Nanobody mutants against a bacterial glutathione S-transferase-related protein

The target is a glutathione S-transferase-related transmembrane protein from Bacteria; the sequence shown may be only one domain of it.

Target sequence: MTSTATTSATHELSLSRTLAAPRHAVFRAWTDPTLLKQWFAPRPWSVSEAKLDVRPGGSNFIVMRSPDGQDYPNRGVYLEVVENERLVITDAYSEAWVPSEKPFITIILTFEEEVGDPGKTRYTARVRHWTAEDRETHEGMGFHEGWGRCTDQLEELAARL

Starting nanobody, numbered sequentially from its first residue: QVQLQESGGGLVQAGGSLRLSCAASGRTSSINIMGWFRQAPGKEREFVTAISPMGGVLNYADSVKGRFTISRDNAKNTAYLQMNSLKPEDTAVYYCAGSRGYRPYREEDYDYWGQGTQVTVSS

Backbone model:
Amino acid sequence: MTSTATTSATHELSLSRTLAAPRHAVFRAWTDPTLLKQWFAPRPWSVSEAKLDVRPGGSNFIVMRSPDGQDYPNRGVYLEVVENERLVITDAYSEAWVPSEKPFITIILTFEEEVGDPGKTRYTARVRHWTAEDRETHEGMGFHEGWGRCTDQLEELAARL
Amino acid sequence: QVQLQESGGGLVQAGGSLRLSCAASGRTSSINIMGWFRQAPGKEREFVTAISPMGGVLNYADSVKGRFTISRDNAKNTAYLQMNSLKPEDTAVYYCAGSRGYRPYREEDYDYWGQGTQVTVSS
Repeated sequence: MTSTATTSATHELSLSRTLAAPRHAVFRAWTDPTLLKQWFAPRPWSVSEAKLDVRPGGSNFIVMRSPDGQDYPNRGVYLEVVENERLVITDAYSEAWVPSEKPFITIILTFEEEVGDPGKTRYTARVRHWTAEDRETHEGMGFHEGWGRCTDQLEELAARL
Repeated sequence: QVQLQESGGGLVQAGGSLRLSCAASGRTSSINIMGWFRQAPGKEREFVTAISPMGGVLNYADSVKGRFTISRDNAKNTAYLQMNSLKPEDTAVYYCAGSRGYRPYREEDYDYWGQGTQVTVSS
């Protein structure tokens, strides 16, 4: 399946893929904490904790664990939740509506049925940054490789749901 | 409750090499980015390089590209700066810094700072 990383604005990085799984499974993998823990971190990293209050204004808390056991917590809130279609998540707030000290990204996810094939999902992740410099930083951190690997893991899990 | 301690500074001839270390202690899980800054006499402190927890190098200042290499050992909570082909203009106090965020370039984005280690490059 093809994946493309596109730059649609100076502040945005993106990934578009057709996933071999129906969109309800892909969406569920993003919104069920037990499932999210199985795919969200690029192996050999793992997710040690996931607490997802999937509603507009609900908290998003995910702890990534390095292979040697160090924890890296991430906090944010959901801005939009449209079942099986769309999620928007930001780290601009650590919970509604407590501003974060160091916001970095807002993630816009869309899940569309592949034309003529409801067993597949046209999956798009658009990641917006506050500045072009932040976008360049995120790309230099390995956005394309890291999100690509995690998307492979997502597809594998969602295909089994 | 994070402490950063630099080591490895000193006097070196132009063209030589040094390796700086920055050991983090305390609540190190609050450190996402580790970075190096430097301040030459009479100048403002400037960004040198930074590294993410996953090992991605976030950038190098143009003046050090190809000569300096940052690395990170998460098990030891330590970042390293390998400095090769040193020039007299690299003379500065080198500061290790840690950030709870992901923005590497500006001093105000870093929450934790070491005391600095002197690097002097003689001609």

Every structure and binding effect described here is computed, not measured; the effects are plausible, but they remain predictions.

Problem: The starting nanobody is the first running best. The first mutant carries S29E and R103H. Ser29, in CDR1, sits at the edge of the interface near the target's Asp71, Tyr72 and Pro73. Arg103, in CDR3, forms a salt bridge with the target's Asp134, hydrogen-bonds to the backbone of Pro103 and lies against Phe104. In the computational model, do S29E and R103H tighten or loosen the complex?

Solution: They are predicted to loosen it, by a plain margin, so the starting design stays the running best. The model settles on no reliable position for either new side chain. One likely cost is that Glu29 brings negative charge towards the target's Asp71.

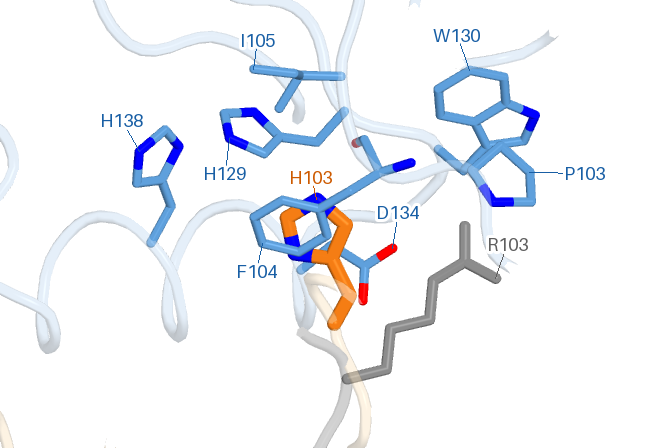
R103H, with the old side chain in gray, the new one in orange and target residues, including Phe104 and Asp134, in blue. In every panel, a dashed line is a polar contact in that particular model; a bond that most other predictions lack is treated as absent in the text.

Problem: The next mutant carries L58T and R100E. Leu58, in CDR2, rests against the target's Thr137 and Met141. Arg100, in CDR3, pairs with the target's Glu101 and lies along Lys102. How do L58T and R100E alter the way the binder recognises the target?

Solution: Predicted recognition improves by a large margin, and both mutations are carried forward. Thr58 keeps contact with Met141 only, while Glu100 sits loosely near Lys102. The acidic side chain may suit that lysine, but a salt bridge with Glu101 is lost, so the contacts don't fully explain the gain. Nor can it be assigned to either mutation alone.

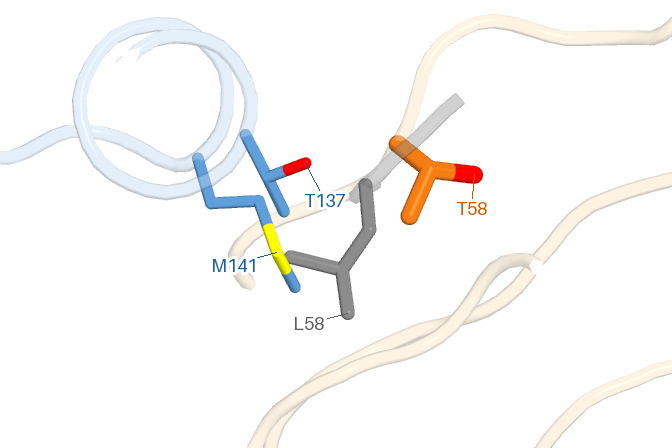
L58T beside the target's Thr137 and Met141.

Problem: Take I33V, in CDR1, together with I51L, in CDR2. Both isoleucines lightly touch the target's Met141. Suppose someone swapped in this pair. Would that be an upgrade for binding?

Solution: No, a steep downgrade by prediction, and the running best is kept. Neither new side chain has a dependable modelled position. All four residues are greasy and similar in size, so the contacts don't explain so large a loss. Perhaps the shape of the side chains matters here.

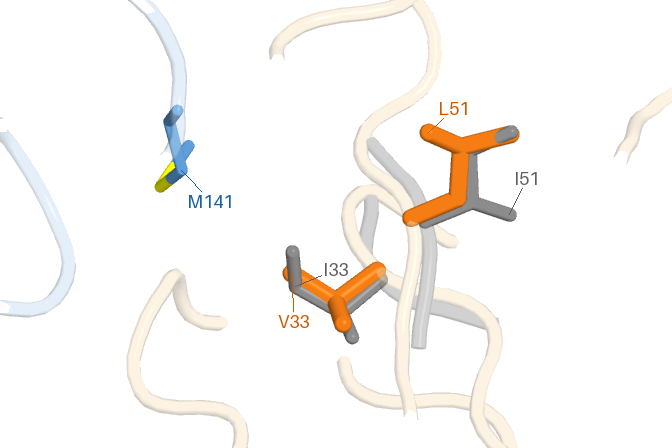
I33V and I51L near the target's Met141.

Problem: Now two CDR3 mutations, Y105I and D109P. Tyr105 lies against the target's Glu133 and Thr137, and the backbone of Asp109 hydrogen-bonds to Lys102. Are Y105I and D109P an upgrade over the running best for binding?

Solution: No, the pair is predicted to be a severe downgrade, and it is dropped. Ile105 and Pro109 are each left with only slight contact with Lys102. Elsewhere Tyr102 leaves the target's Phe104 for Asn74 and the backbone of Tyr72, and Arg103 loses its hydrogen bond to the Pro103 backbone. Proline is rigid, so it may have disturbed the loop.

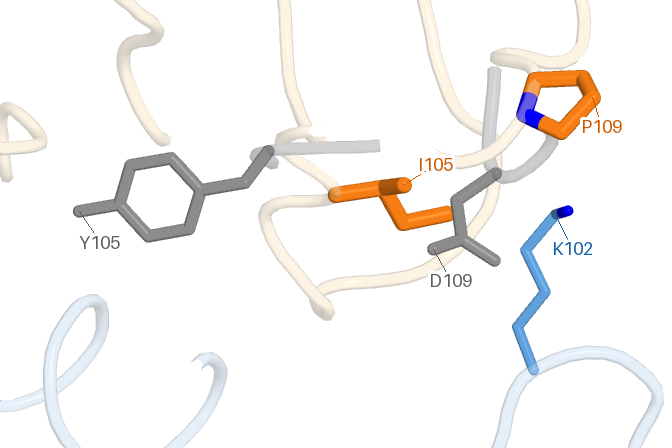
Y105I and D109P near the target's Lys102, with the old binder laid onto the new pose.

Problem: The next mutant combines G56F, in CDR2, with Y102R, in CDR3. Gly56 has only slight contact with the target's Met141. Tyr102 hydrogen-bonds to Asn74 and lies against Phe104. How do G56F and Y102R change affinity for the target?

Solution: They probably lower it, plainly though not drastically, and the running best stands. Phe56 spreads over the target's Met141, Gly142 and Glu145, and Arg102 forms a salt bridge with Asp91 while still touching Phe104. The new contacts evidently don't compensate in the model; the lost aromatic ring at 102 may be part of the cost.

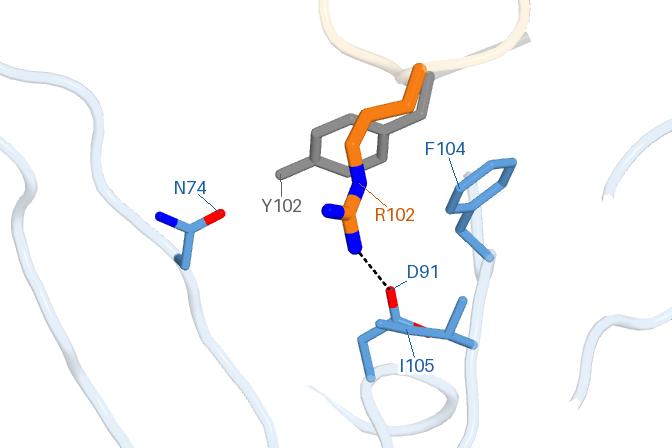
Y102R among the target's Asn74, Asp91, Phe104 and Ile105.

Problem: E100G and G101N are neighbours in CDR3. Both Glu100 and Gly101 of the binder sit loosely by the target's Lys102. Assuming the E100G, G101N variant were built, would it beat the running best at binding the target?

Solution: Probably not; it is predicted to fall far short, and is not adopted. Gly100 has no lasting contact with the target, whereas Asn101 lies against Lys102. Removing the negative charge of Glu100 beside a lysine is a likely cost, though G101N may share the blame.

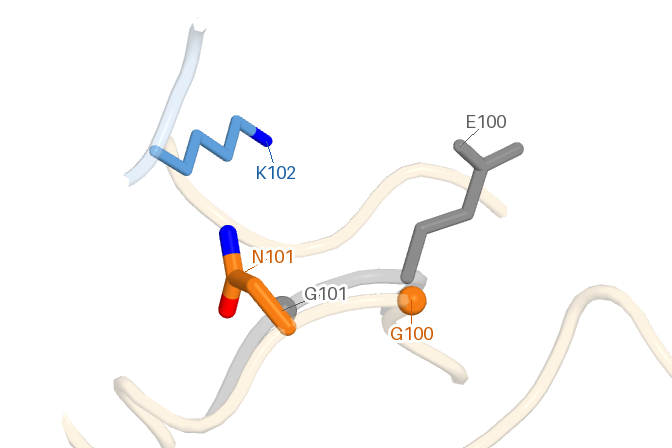
E100G and G101N beside the target's Lys102.

Problem: T58F returns to CDR2, paired with P104T in CDR3. Thr58 rests against the target's Met141 and the binder's Pro104 against Thr137. In the computational model, does this pair tighten or loosen the complex?

Solution: It loosens the modelled complex badly, so the running best is unchanged. Phe58 reaches both Thr137 and Met141, yet Thr104 now has only a faint contact with Thr137. Losing the proline's contact may hurt more than the larger ring at 58 helps, but the two effects can't be separated.

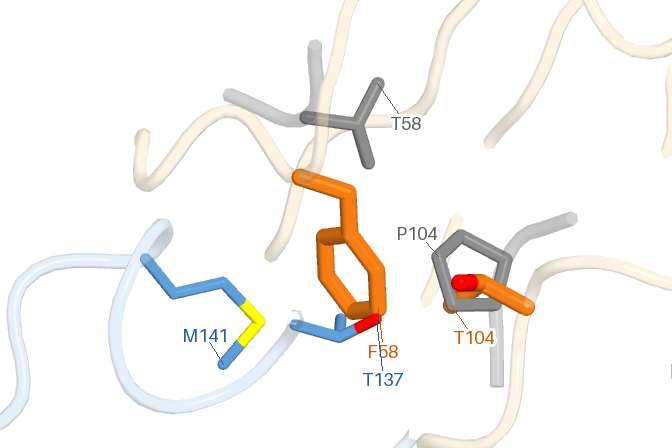
T58F and P104T near the target's Thr137 and Met141.

Problem: G56D and R103K come next. Gly56 is close to the target's Met141; Arg103 has its salt bridge with Asp134 and its hydrogen bond to the backbone of Pro103. How does the pair alter the way the binder recognises the target?

Solution: Predicted recognition worsens sharply, and neither mutation is kept. The model can't place Asp56 or Lys103 with confidence. Lysine retains arginine's positive charge, so loss of charge at 103 can't be the reason. A charged aspartate beside greasy Met141 is one plausible problem.

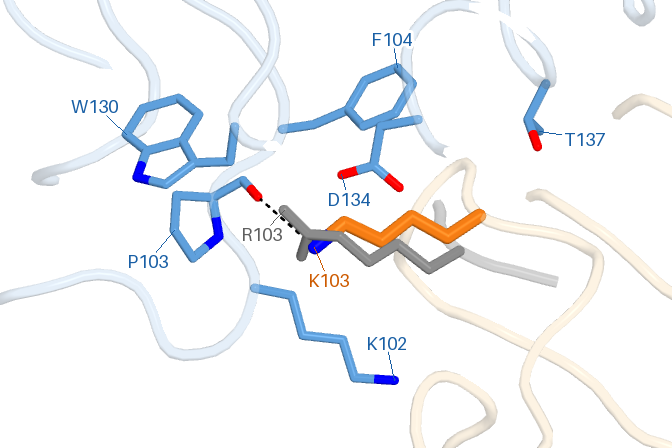
R103K among target residues including Lys102, Pro103, Phe104 and Asp134.

Problem: Consider T28D, in CDR1, with G56T, in CDR2. Thr28 is a marginal neighbour of the target's Gln70, and Gly56 of Met141. Suppose someone swapped in both. Would that be an upgrade for binding?

Solution: No, the prediction is a heavy downgrade, and the mutant is set aside. Asp28 holds no stable contact. Thr56 does rest against Met141, but Tyr105 loses Thr137. Asp28 adds negative charge near a stretch of target that already contains Asp68 and Asp71, which may be unfavorable.

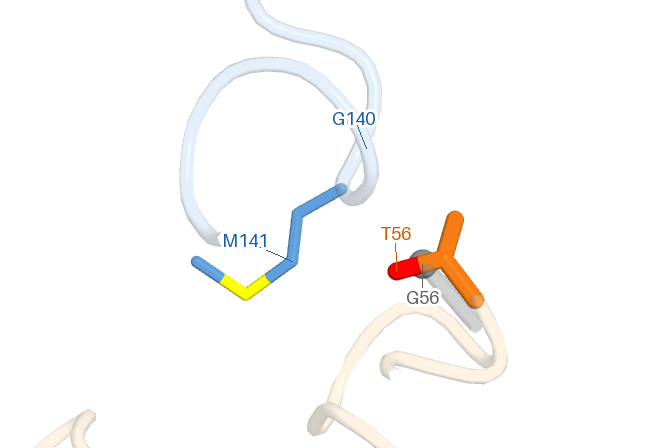
G56T beside the target's Gly140 and Met141.

Problem: T58N and R103S change two residues already met: Thr58, against the target's Met141, and Arg103, bound to Asp134 and the backbone of Pro103. Is this pair an upgrade over the running best for binding?

Solution: No, it's predicted to be a large downgrade, and the running best remains. Asn58 moves its contact to Thr137, Ser103 manages a hydrogen bond to Asp134, and Tyr105 loses Thr137. Serine is short and uncharged, so it can't replace the salt bridge. That is a likely cost, though R103K shows that charge alone isn't enough.

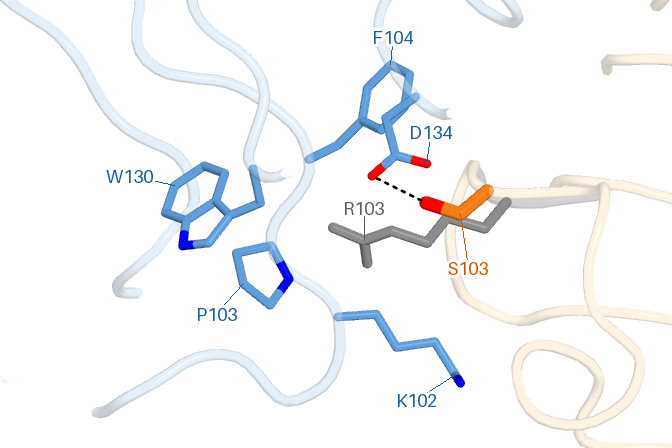
R103S among target residues including Lys102, Pro103, Phe104 and Asp134.

Problem: I51L is tried again, now with S52K beside it in CDR2. Ile51 and Ser52 both lie at the fringe of the target's Met141. How do these mutations change affinity for the target?

Solution: They probably lower it a great deal, so neither is carried forward. Neither new side chain settles in a trustworthy position. Lysine is long and charged where serine is small, a doubtful neighbour for a greasy methionine, but I51L may contribute too.

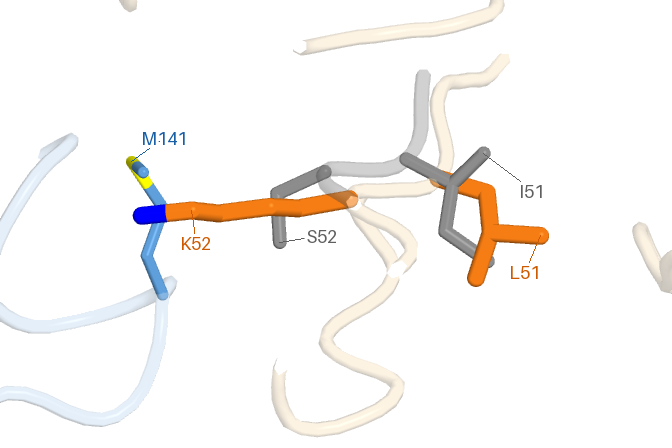
I51L and S52K near the target's Met141.

Problem: G56A is paired with Y105G. Gly56 just reaches the target's Met141, while Tyr105 lies against Glu133 and Thr137. Assuming the G56A, Y105G variant were built, would it beat the running best at binding the target?

Solution: Most likely, yes, by a plain margin in the prediction, and it becomes the new running best. Ala56 now rests against Met141, while Gly105 has no steady contact. Arg103 gives up Asp134 for Lys102 and Pro103, and Pro104 gains Met141. Alanine's small, nonpolar side chain may suit Met141, although the mutant doesn't isolate its effect from that of Y105G.

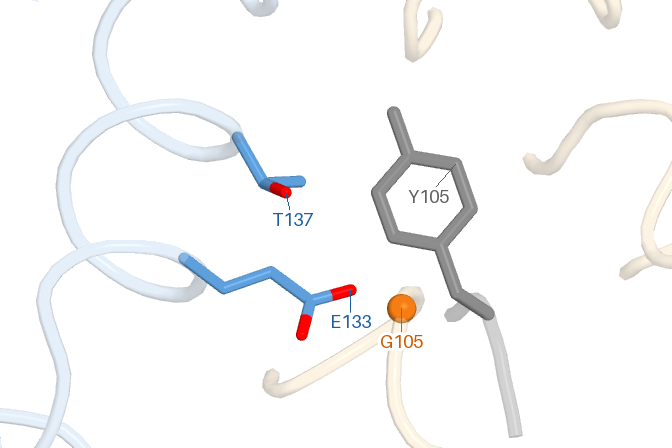
Y105G near the target's Glu133 and Thr137.

Problem: N32S, in CDR1, joins Y102G, in CDR3. Asn32 lightly touches the target's Tyr72, and Tyr102 lies against Phe104. In the computational model, do N32S and Y102G tighten or loosen the complex with the target?

Solution: They loosen it greatly, by prediction, and the running best holds. Ser32 keeps the same light touch, but Gly102 retains only traces of contact with Lys102 and Phe104. Losing the aromatic side chain beside Phe104 is the likelier cost, an inference that also fits Y102R.

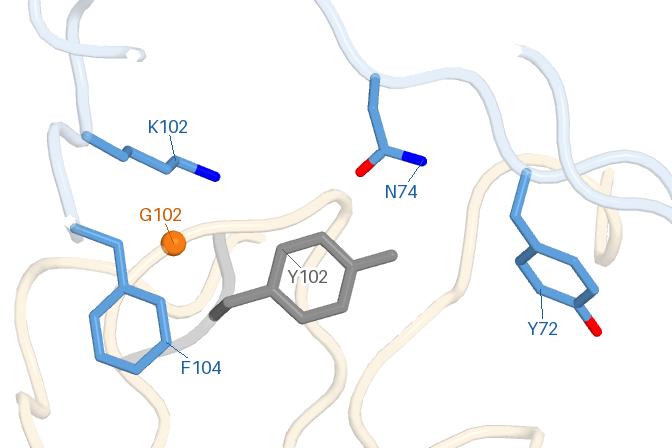
Y102G near the target's Tyr72, Asn74, Lys102 and Phe104.

Problem: S52R and T58Y both enlarge CDR2 side chains. Ser52 is at the margin of the target's Met141, and Thr58 rests against it. How do they alter the way the binder recognises the target?

Solution: Predicted recognition worsens markedly, and both are discarded. The model gives no firm position for Arg52 or Tyr58. As with S52K, a long charged side chain at 52 may fit poorly near Met141; whether T58Y adds to the harm is unclear.

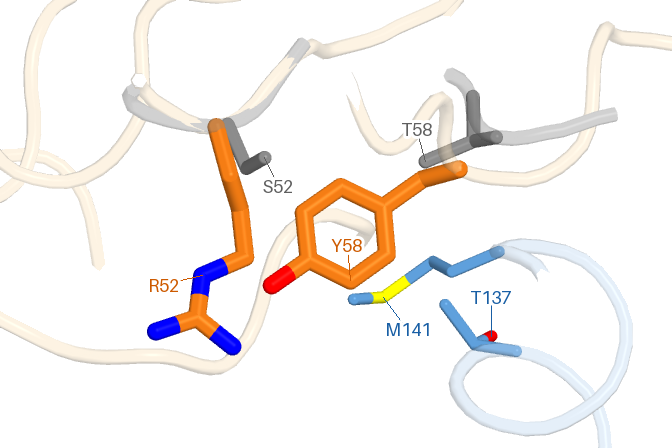
S52R and T58Y near the target's Thr137 and Met141.

Problem: S99A and R106Q lie in CDR3. Ser99 brushes the target's Lys102, and Arg106 forms a salt bridge with Asp134. Suppose someone swapped in both. Would that be an upgrade for binding?

Solution: No, a major downgrade is predicted, and the running best is retained. Neither Ala99 nor Gln106 keeps a steady contact. Arg103 takes up a salt bridge with Asp134, but leaves Lys102. Glutamine is uncharged, so losing Arg106's own salt bridge is a likely cost.

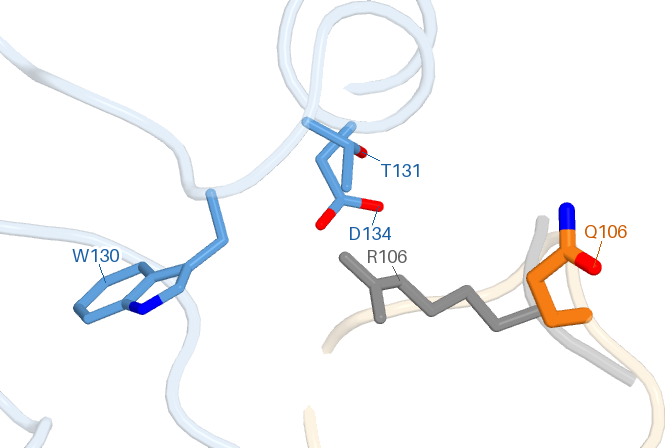
R106Q near the target's Trp130, Thr131 and Asp134.

Problem: S99Y and G105N are the mutations here. Ser99 has slight contact with the target's Lys102; Gly105 has none that lasts. Is the pair an upgrade over the running best for binding?

Solution: No, it's predicted to be a far weaker binder, and it is not kept. Tyr99 lies against Lys102, Asn105 hydrogen-bonds to Thr137, and Arg103 pairs with Asp134. Yet Arg103 leaves Lys102 and Pro103, and Pro104 leaves Met141. The bulk of Tyr99 may have shifted the loop, but the contacts don't settle the matter.

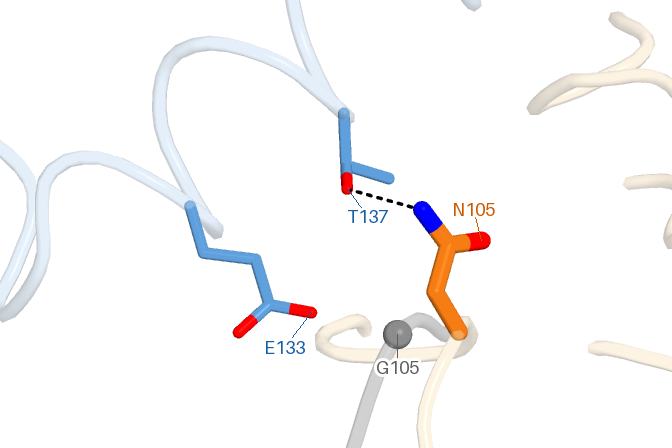
G105N near the target's Glu133 and Thr137.

The overall best is therefore the G56A, Y105G mutant, which also carries L58T and R100E. It is predicted to bind far better than the starting design.

Final sequence: QVQLQESGGGLVQAGGSLRLSCAASGRTSSINIMGWFRQAPGKEREFVTAISPMGAVTNYADSVKGRFTISRDNAKNTAYLQMNSLKPEDTAVYYCAGSEGYRPGREEDYDYWGQGTQVTVSS

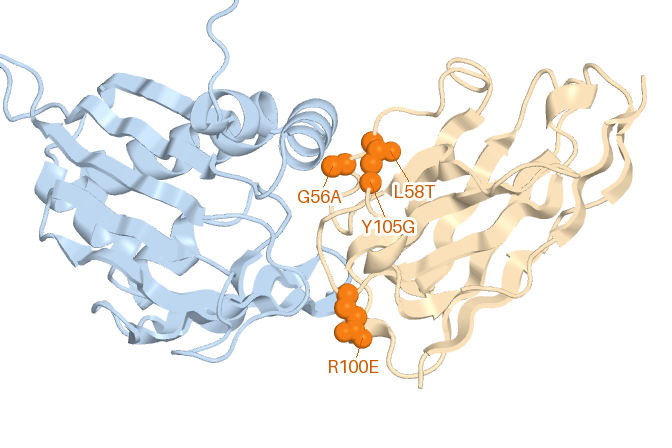
The whole final complex, with the target in pale blue, the binder in pale orange and the side chains that differ from the start as orange spheres.

What does this target want from a binder? Around its Met141, the predictions favor modest CDR2 side chains: alanine at 56, threonine at 58, and the original isoleucine and serine at 51 and 52. Phenylalanine, threonine and aspartate at 56 all appear in poorer mutants, so contact with Met141 is not enough by itself. Long charged side chains at 52 are best avoided.

In CDR3, the predictions favor an aromatic tyrosine at 102 against the target's Phe104, and arginine at 103, where histidine, lysine and serine all accompany losses. Arginine at 106 can pair with Asp134, and proline at 104 suits Thr137 and Met141. Glutamate at 100 and aspartate at 109 and 111 lie near Lys102, where negative charge is reasonable. Glycine at 105 belongs to the best design, although it makes no steady contact itself.

Added negative charge at 28 or 29 is best avoided near the target's acidic residues. Since every mutant changes two positions at once, these are leanings rather than proofs, and a new contact is no guarantee of better predicted binding.